# Editing an antibody against a DUF6508 protein

The starting design was an antibody Fv that sat across the helices and loops of a DUF6508 domain-containing protein from Actinomycetes. Every structure and outcome here was computed, and nothing was measured.

The target: MDAIPLIAAGIELLESGYVVEWTPSRETASGTITMPYPRYDSRLLEALSSASQLVGTDFDYVSHVDEVAGLNVKEMSRANLSTFLTWVQRSERFCDGAIDGFVQDGRVLQALRRAIELGSNAGARPMS

The starting design: VH: EVQLVESGGGLVQPGGSLRLSCAASGFTFSLFDMSWVRQAPGKGLEWVSVISTGGDTNYADSVKGRFTISRHNSKNTLYLQMNSLRAEDTAVYYCARRSVALVVWGQGTTVTVSS VL: DIVMTQSPSFLSASVGDRVTITCRASQGIQSLLAWYQQKPGKAPKLLIYAAELLRSGVPSRFSGSGSGTEFTLTISSLQPEDFATYYCQQSYNIWAWTFGQGTKLEIK

Predicted starting complex, target first:
């Protein structure tokens, strides 16, 4: 499927009030405590992956994270957004729920919207 | 529940002015671009104006220089200031919340420009 | 501005018919196209976004296809409540979201 429809489905999911579901902590029959972990909707994960396909992946993102961490996502360049999207997706490798943090603060939605803007050939902002 | 409610329509003479309001509720207004769309009697939909979350604006050529879109985020309200009104501005005016499409629409408010 | 042209402007059909409405863009717009349904006296309702994705709650008899410059909306088996005016709209130029002129679908 083309990347744009997949990104758009993720935007619709988030705008309809999607909340990331977490499994509860549980005690097993052996007495072991299981830790909560997030269950992300496949549309969210596919939208993030498709946005990276559209704008690129920054394989050296660790060197660039400090640059993008404070930027307004709505105004990121293609390069900054590729770093940001790479960072968001790979953060889950180090911390369960890292993506949820970016969802809750609104930056995933902003990044998906920005990816479509940058993929659009008409993209110049009007002069105010 | 997500709602958009337009108000401020009415009858006005050519050359006159009107200000439309759109009251938003049920969502975080400041996170969404907003748009005005109009429909003349018996005619199709015409995009009029957009305002981004950052306050950047654009207008259809037919209204540039005469209409001004604005927003007041703490009041959850979108505005359209219409000056130098013409008969062809007669229409139902809708506000809409922008995403990948115009997903949420108000019910519309009617503007009639006639002598 | 990107000009959107619908065909036909008017369509007469019977309940149970398969109908197809076409929308053409004056330049490539990728998949950034939406379809709306409007009944008299009411605001438009979004049916399809991103050319092919059905809005939640829209009946599965509606489908969309196309990319680039040519797009279609199909109703597989027309129902009485589907008699309305249909509009396409491009969202490619985020600063000027223009509509097609509309297609009025009436009972035969």
């Amino acid at each position: 499927m083309d990347a744009i429809p997949l990104i758009a489905a993720g935007i619709e999911l988030l705008e309809s009030g999607y909340v990331v579901e977490w499994t509860p902590s549980r005690e097993t029959a052996s007495g072991t405590i299981t830790m909560p972990y997030p269950r992300y909707d496949s549309r969210l994960l596919e939208a993030l992956s498709s946005a990276s396909q559209l704008v690129g992946t920054d394989f050296d993102y660790v060197s660039h994270v400090d640059e993008v961490a404070g930027l307004n996502v709505k105004e990121m360049s293609r390069a900054n957004l590729s770093t940001f999207l790479t960072w968001v997706q790979r953060s889950e490798r180090f911390c369960d729920g890292a993506i949820d943090g970016f969802v809750q603060d609104g930056r995933v939605l902003q990044a998906l919207r920005r990816a479509i803007e940058l993929g659009s050939n008409a993209g110049a902002r009007p002069m105010s | 529940e997500v709602q958009l409610v337009e108000s401020g329509g009415g009858l006005v003479q050519p050359g006159g002015s009107l200000r439309l309001s759109c009251a938003a509720s049920g969502f975080t207004f400041s996170l969404f671009d907003m748009s005005w769309v109009r429909q003349a009697p018996g005619k199709g939909l015409e995009w009029v104006s957009v305002i981004s979350t950052g306050g950047d604006t654009n207008y259809a050529d037919s209204v540039k220089g005469r209409f001004t879109i604005s927003r007041h985020n703490s009041k959850n309200t979108l505005y359209l200031q219409m000056n130098s009104l013409r008969a062809e501005d007669t229409a139902v005016y809708y506000c809409a919340r922008r995403s990948v499409a115009l997903v949420v629409w108000g019910q519309g408010t009617t503007v009639t420009v006639s002598s | 501005d990107i000009v959107m042209t619908q065909s036909p402007s008017f369509l007469s059909a019977s309940v149970g018919d398969r109908v197809t409405i076409t929308c053409r863009a004056s330049q490539g717009i990728q998949s950034l196209l939406a379809w709306y349904q409007q009944k008299p006296g009411k605001a438009p309702k979004l049916l399809i976004y991103a050319a092919e994705l059905l809005r939640s709650g829209v009946p599965s008899r509606f489908s969309g296809s196309g990319s680039g410059t040519e797009f279609t909306l199909t109703i597989s088996s027309l129902q009485p409540e589907d008699f309305a005016t249909y509009y396409c709209q491009q969202s490619y130029n985020i600063w000027a979201w223009t509509f097609g002129q509309g297609t009025k679908l009436e009972i035969k």

Numbering runs sequentially along each chain. H: and L: mark the antibody's heavy and light chains, and unprefixed residues belong to the target.

The light chain covered the helical stretch from Ile4 to Glu12, along with Ile116, Glu117 and the loop beyond. The heavy chain packed against Ala8 and Ile11 and made polar contacts with Glu15, Lys74, Arg113 and Arg125.

## Trial 1

We began with L:Ser56→Tyr, and the result was predicted to bind about as tightly as the starting design. Neither side chain at this CDR-L2 position kept steady contact with the target, so the ring apparently had nothing to grip.

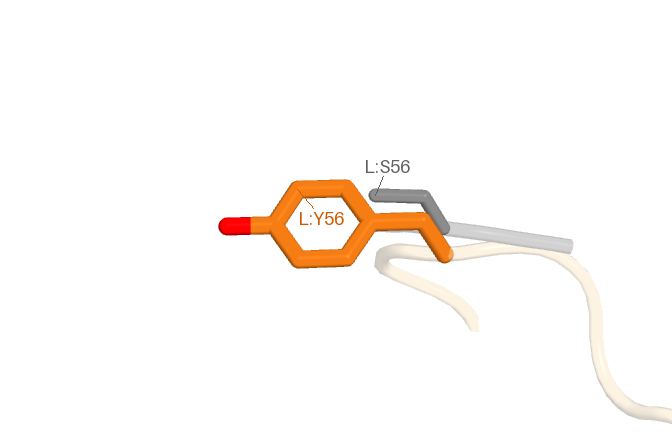
L:Ser56→Tyr, with no target residue near enough to draw; close-ups show old side chains in gray, new ones in orange and target residues in blue. Each close-up shows one of several predicted models, with close polar atoms joined by dashes; the text counts only contacts that most of the models share.

## Trial 2

The variant with L:Ser31→Asn, L:Leu32→Glu and L:Tyr92→Pro was predicted to bind far less strongly. It could not be placed confidently on the target. In CDR-L1, L:Ser31 had hydrogen-bonded to Asp2, and L:Leu32 had rested on Ile4 and Ile116, a hydrophobic patch presumably unsuited to glutamate. In CDR-L3, proline may have distorted a backbone that bonded to Ser120.

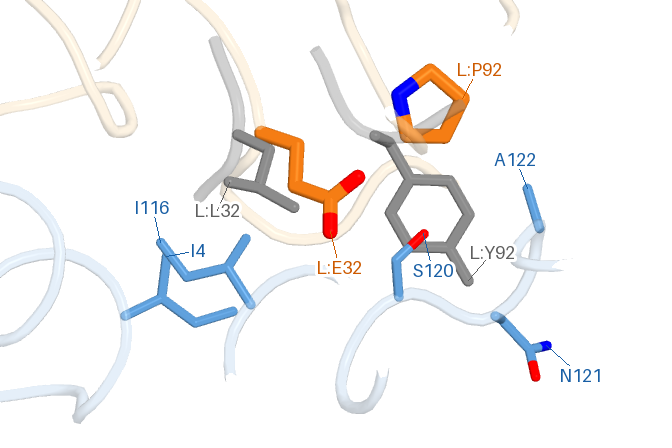
L:Tyr92→Pro and L:Leu32→Glu, overlaid on the earlier pose near Ile4, Ile116 and Ser120.

## Trial 3

Let's talk about H:Gly54→Asp, H:Thr57→His and L:Ile94→Lys. Together they helped predicted binding and became the running best.

In CDR-H2, glycine had only grazed Lys74, whereas aspartate formed a salt bridge with it, despite the like charge of nearby Glu75. H:His57 stayed peripheral. In CDR-L3, lysine kept isoleucine's packing on Glu117 and added a salt bridge. The new charge pairs plausibly outweighed the lost bridge between L:Arg55 and Glu12, though no single edit can take the credit.

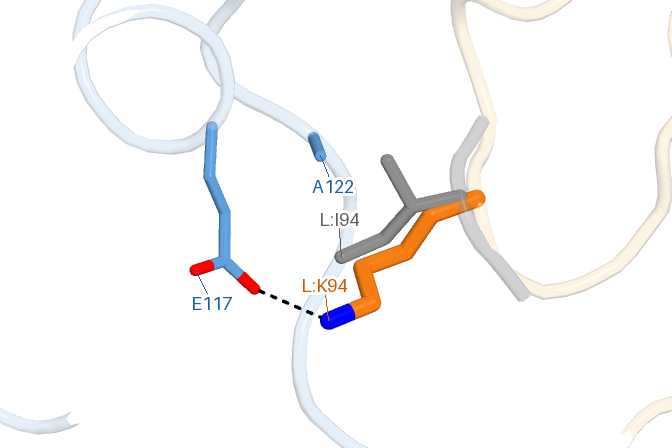
L:Ile94→Lys beside Glu117 and Ala122.

## Trial 4

With H:Leu31→Phe, L:Leu32→Arg and L:Tyr92→Leu on the binder, predicted binding was far down against the running best. No reliable pose emerged. H:Leu31, in CDR-H1, had bonded to Arg113 through its backbone, and L:Tyr92 had lain against Ser120. Arginine put another charge where L:Leu32 met Ile4 and Ile116, making it a reasonable but unproven suspect.

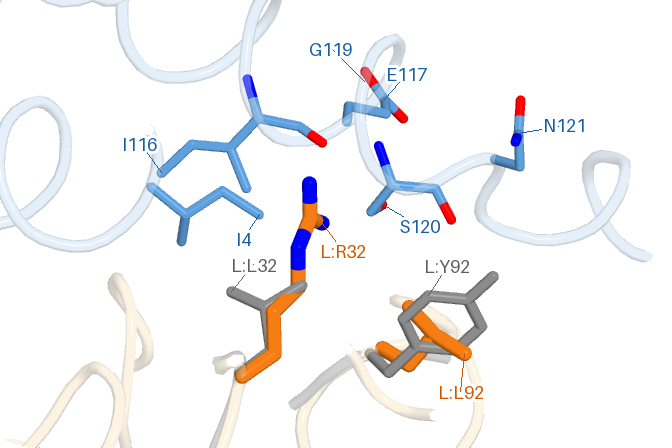
L:Leu32→Arg and L:Tyr92→Leu, overlaid on the earlier pose near Ile4, Ile116 and Ser120.

## Trial 5

When H:Ser99→Pro, L:Ser31→Thr and L:Tyr49→Phe were introduced, the modelled complex was much weaker. Its arrangement was uncertain. Proline removed the CDR-H3 hydroxyl available to Glu15 and may have bent the loop. Threonine added a branch beside Pro5, while phenylalanine removed a framework hydroxyl that had bonded to Glu12.

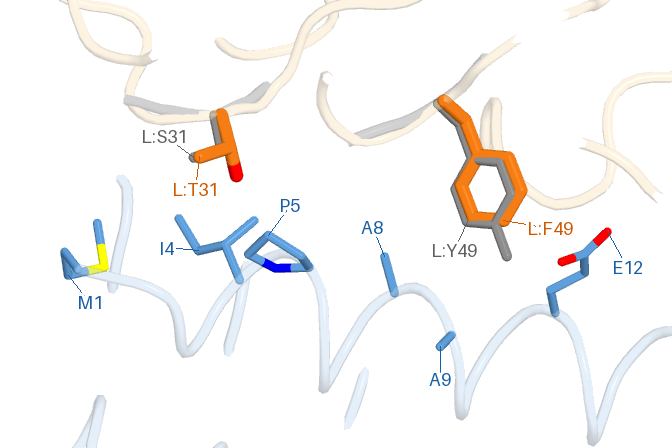
L:Tyr49→Phe and L:Ser31→Thr, overlaid on the earlier pose near Pro5, Ala8 and Glu12.

## Trial 6

For H:Leu31→Glu, H:Thr53→Glu and L:Ala50→Tyr, the prediction was a large loss of affinity. The model found no convincing placement. The glutamates replaced residues bonded to Arg113 and Lys74, so their charges looked suitable. But L:Ala50, in CDR-L2, had sat against Pro5, where tyrosine may have been too bulky.

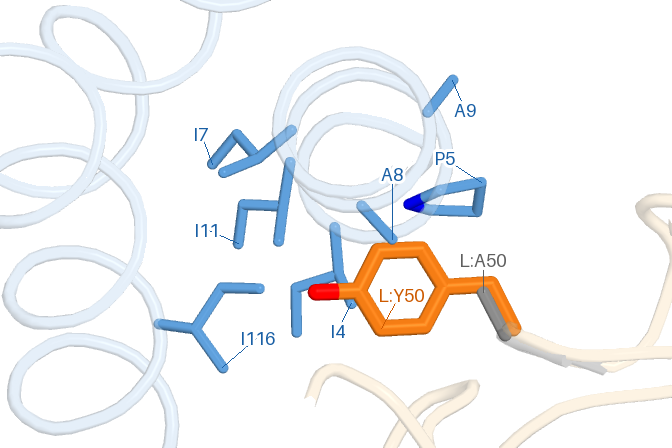
L:Ala50→Tyr, overlaid on the earlier pose near Ile4, Pro5 and Ala8.

## Trial 7

Next came H:Phe32→Ser, L:Tyr49→Ala and L:Leu53→Ile, giving a looser predicted binder than the running best. Serine gave up the CDR-H1 ring's packing on Glu15, and alanine lost tyrosine's contacts with Ala8 and Glu12. In CDR-L2, isoleucine kept Pro5 but no longer reached Ala9. Thinner coverage of this helix likely explained the decline.

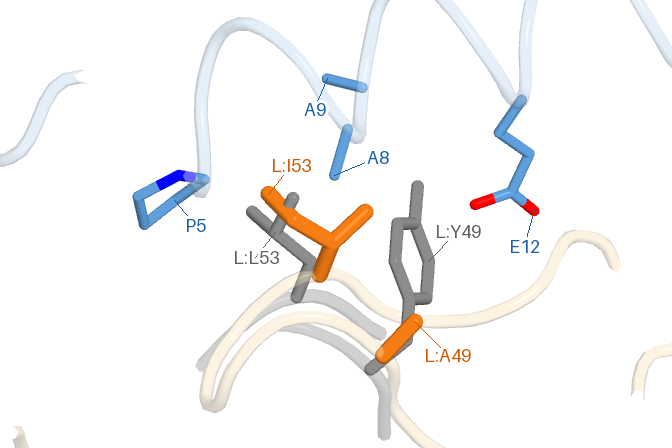
L:Leu53→Ile and L:Tyr49→Ala facing Pro5, Ala8, Ala9 and Glu12.

## Trial 8

The L:Gln30→Asn variant was expected to bind about as strongly as the running best. The shorter CDR-L1 amide still packed on Ile4, suggesting that either length sufficed. Elsewhere, the hydrogen bond from L:Tyr49 to Glu12 disappeared without evident cost.

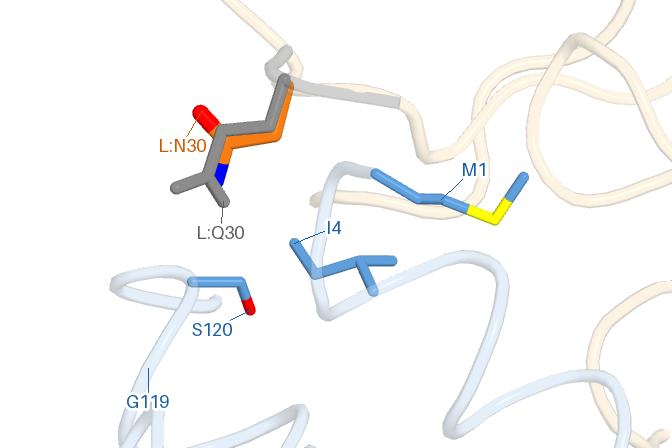
L:Gln30→Asn near Ile4, Gly119 and Ser120.

## Trial 9

Now consider L:Leu32→Thr, L:Leu53→Asn and L:Arg55→Phe. They hurt predicted binding badly, leaving no trustworthy pose. The two leucines had covered Ile4, Ile116, Pro5 and Ala9, and smaller, more polar replacements presumably suited those hydrophobic surfaces poorly. Phenylalanine also removed a CDR-L2 positive charge, although that arginine had only brushed Glu12.

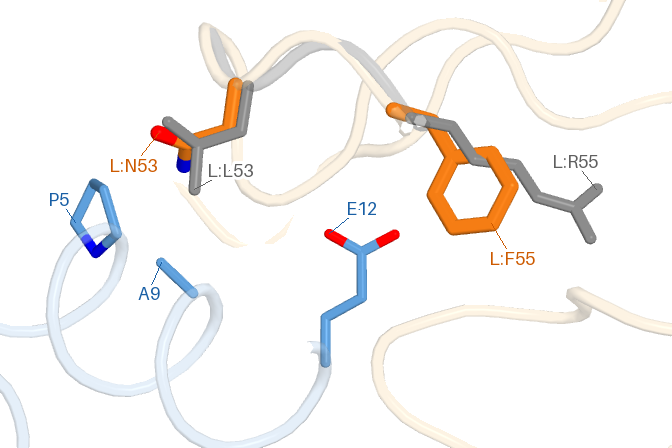
L:Leu53→Asn and L:Arg55→Phe, overlaid on the earlier pose near Pro5, Ala9 and Glu12.

## Trial 10

With L:Tyr49→Phe alone, computed binding was essentially flat against the running best. The ring still packed on Ala8 and Glu12 without the hydrogen bond, while H:Asp56 picked up contacts with Ser128. The hydroxyl therefore seemed dispensable, pointing suspicion in trial 5 toward H:Ser99→Pro, L:Ser31→Thr or the combination.

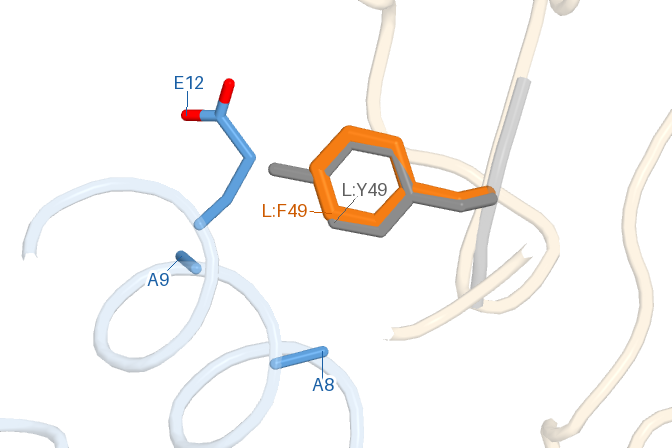
L:Tyr49→Phe beside Ala8, Ala9 and Glu12.

## Trial 11

When H:Phe32→Leu, H:Val100→Phe and L:Ser31→Asn went in, the predicted complex was far weaker. How it would sit was unclear. H:Val100, in CDR-H3, had fitted against Ala8 and Ile11, where a ring may have been too large. The other edits removed the ring on Glu15 and enlarged the residue beside Pro5, so the cause remained unresolved.

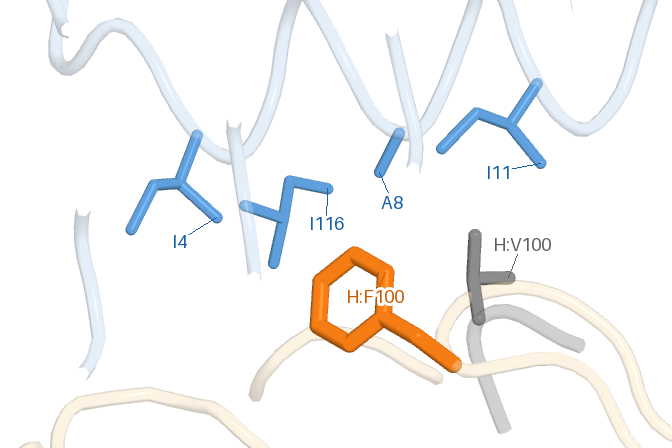
H:Val100→Phe near Ile4, Ala8, Ile11 and Ile116.

## Trial 12

For H:Asp54→Asn, H:His57→Thr and L:Lys94→Phe, the prediction was little change in affinity. Asparagine traded the Lys74 salt bridge for hydrogen bonds to both Lys74 and Glu75, relieving the like-charge pairing. Threonine made no steady contact, and phenylalanine packed on Glu117 without a salt bridge. Neutral contacts could apparently stand in for both charge pairs, but the running best stayed unchanged.

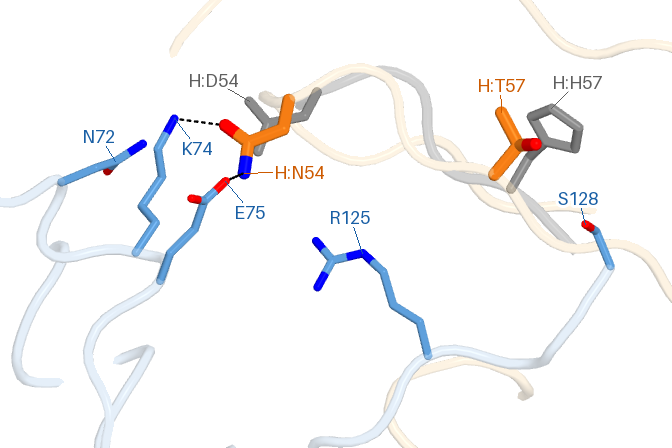
H:Asp54→Asn and H:His57→Thr near Lys74, Glu75, Arg125 and Ser128.

## Trial 13

We then had H:Phe32→Tyr, H:Asn58→Asp and L:Tyr92→Phe, predicted to bind about as tightly as the running best. Both aromatic swaps kept their packing, on Glu15 and Ser120 respectively. In CDR-H2, position 58 shifted from packing on Pro126 to a salt bridge with Arg125. However, H:Asp56 lost its own bridge to that arginine, and L:Trp95 lost Pro126, so the changes may have cancelled.

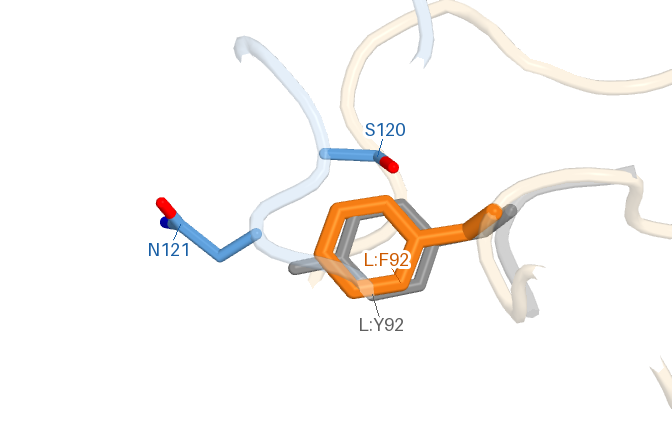
L:Tyr92→Phe beside Ser120 and Asn121.

## Trial 14

The L:Glu52→Arg variant was predicted to bind more strongly, and it became the running best. Both side chains at this CDR-L2 position packed on Pro5, and no new salt bridge appeared, so the contacts did not explain the gain. Reversing the charge may have suited a target region carrying Asp2 and Glu12.

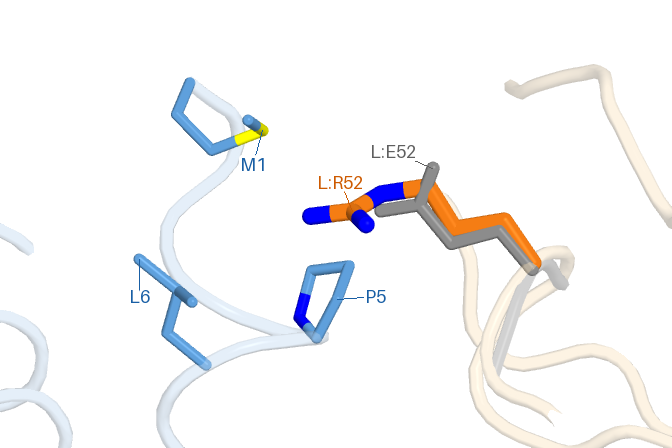
L:Glu52→Arg near Met1, Pro5 and Leu6.

## Trial 15

Let's turn to H:Val103→Ser, L:Arg55→Lys and L:Tyr92→Gly. They helped predicted binding and were carried forward. Lysine formed a salt bridge with Glu12, which arginine had ceased to contact steadily. Serine gave up a glancing CDR-H3 contact with the same glutamate. Glycine lost the ring's packing but bonded to Ser120 through its backbone. The restored charge pair was a plausible contributor, though it was never isolated.

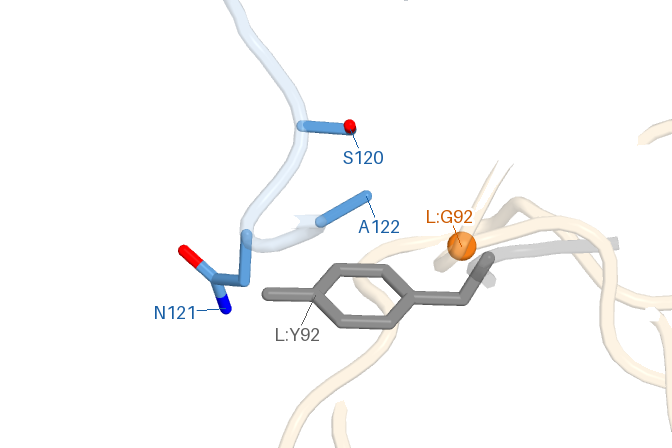
L:Tyr92→Gly near Ser120, Asn121 and Ala122.

## What the target wants

The best design combined the edits from trials 3, 14 and 15. It had a confidently modelled interface and was predicted to bind far better than the start.

Its sequence: VH: EVQLVESGGGLVQPGGSLRLSCAASGFTFSLFDMSWVRQAPGKGLEWVSVISTDGDHNYADSVKGRFTISRHNSKNTLYLQMNSLRAEDTAVYYCARRSVALSVWGQGTTVTVSS VL: DIVMTQSPSFLSASVGDRVTITCRASQGIQSLLAWYQQKPGKAPKLLIYAARLLKSGVPSRFSGSGSGTEFTLTISSLQPEDFATYYCQQSGNKWAWTFGQGTKLEIK

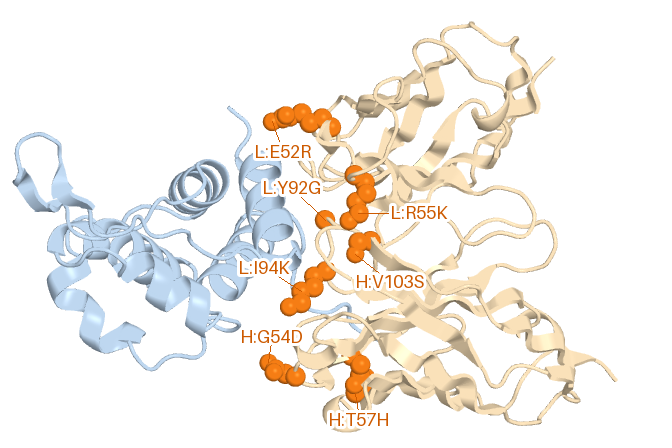
The whole final complex, with the target in pale blue, the binder in pale orange and side chains differing from the start as orange spheres.

The predictions favored keeping a close hydrophobic fit: L:Leu32 on Ile4 and Ile116, L:Leu53 on Pro5 and Ala9, and H:Val100 on Ala8 and Ile11. They also favored small residues at L:31 and L:50, H:Ser99 bonded to Glu15, and aromatic rings at H:32 and L:49, with hydroxyls optional. L:92 could reach Ser120 through its backbone and needed no ring.

Around that core, the predictions favored arginine at L:52, the only gain isolated to a single edit, and lysine at L:55 facing Glu12. Aspartate at H:54 and lysine at L:94 complemented Lys74 and Glu117, although asparagine and phenylalanine together did about as well. Arg125 paired with one aspartate, and adding a second brought no evident benefit.

The modelled losses argued against polar or charged replacements for the light-chain leucines at 32 and 53, extra bulk against the first helix, and proline at L:92 or H:99. Those warnings all came from combined edits, so each remains an inference.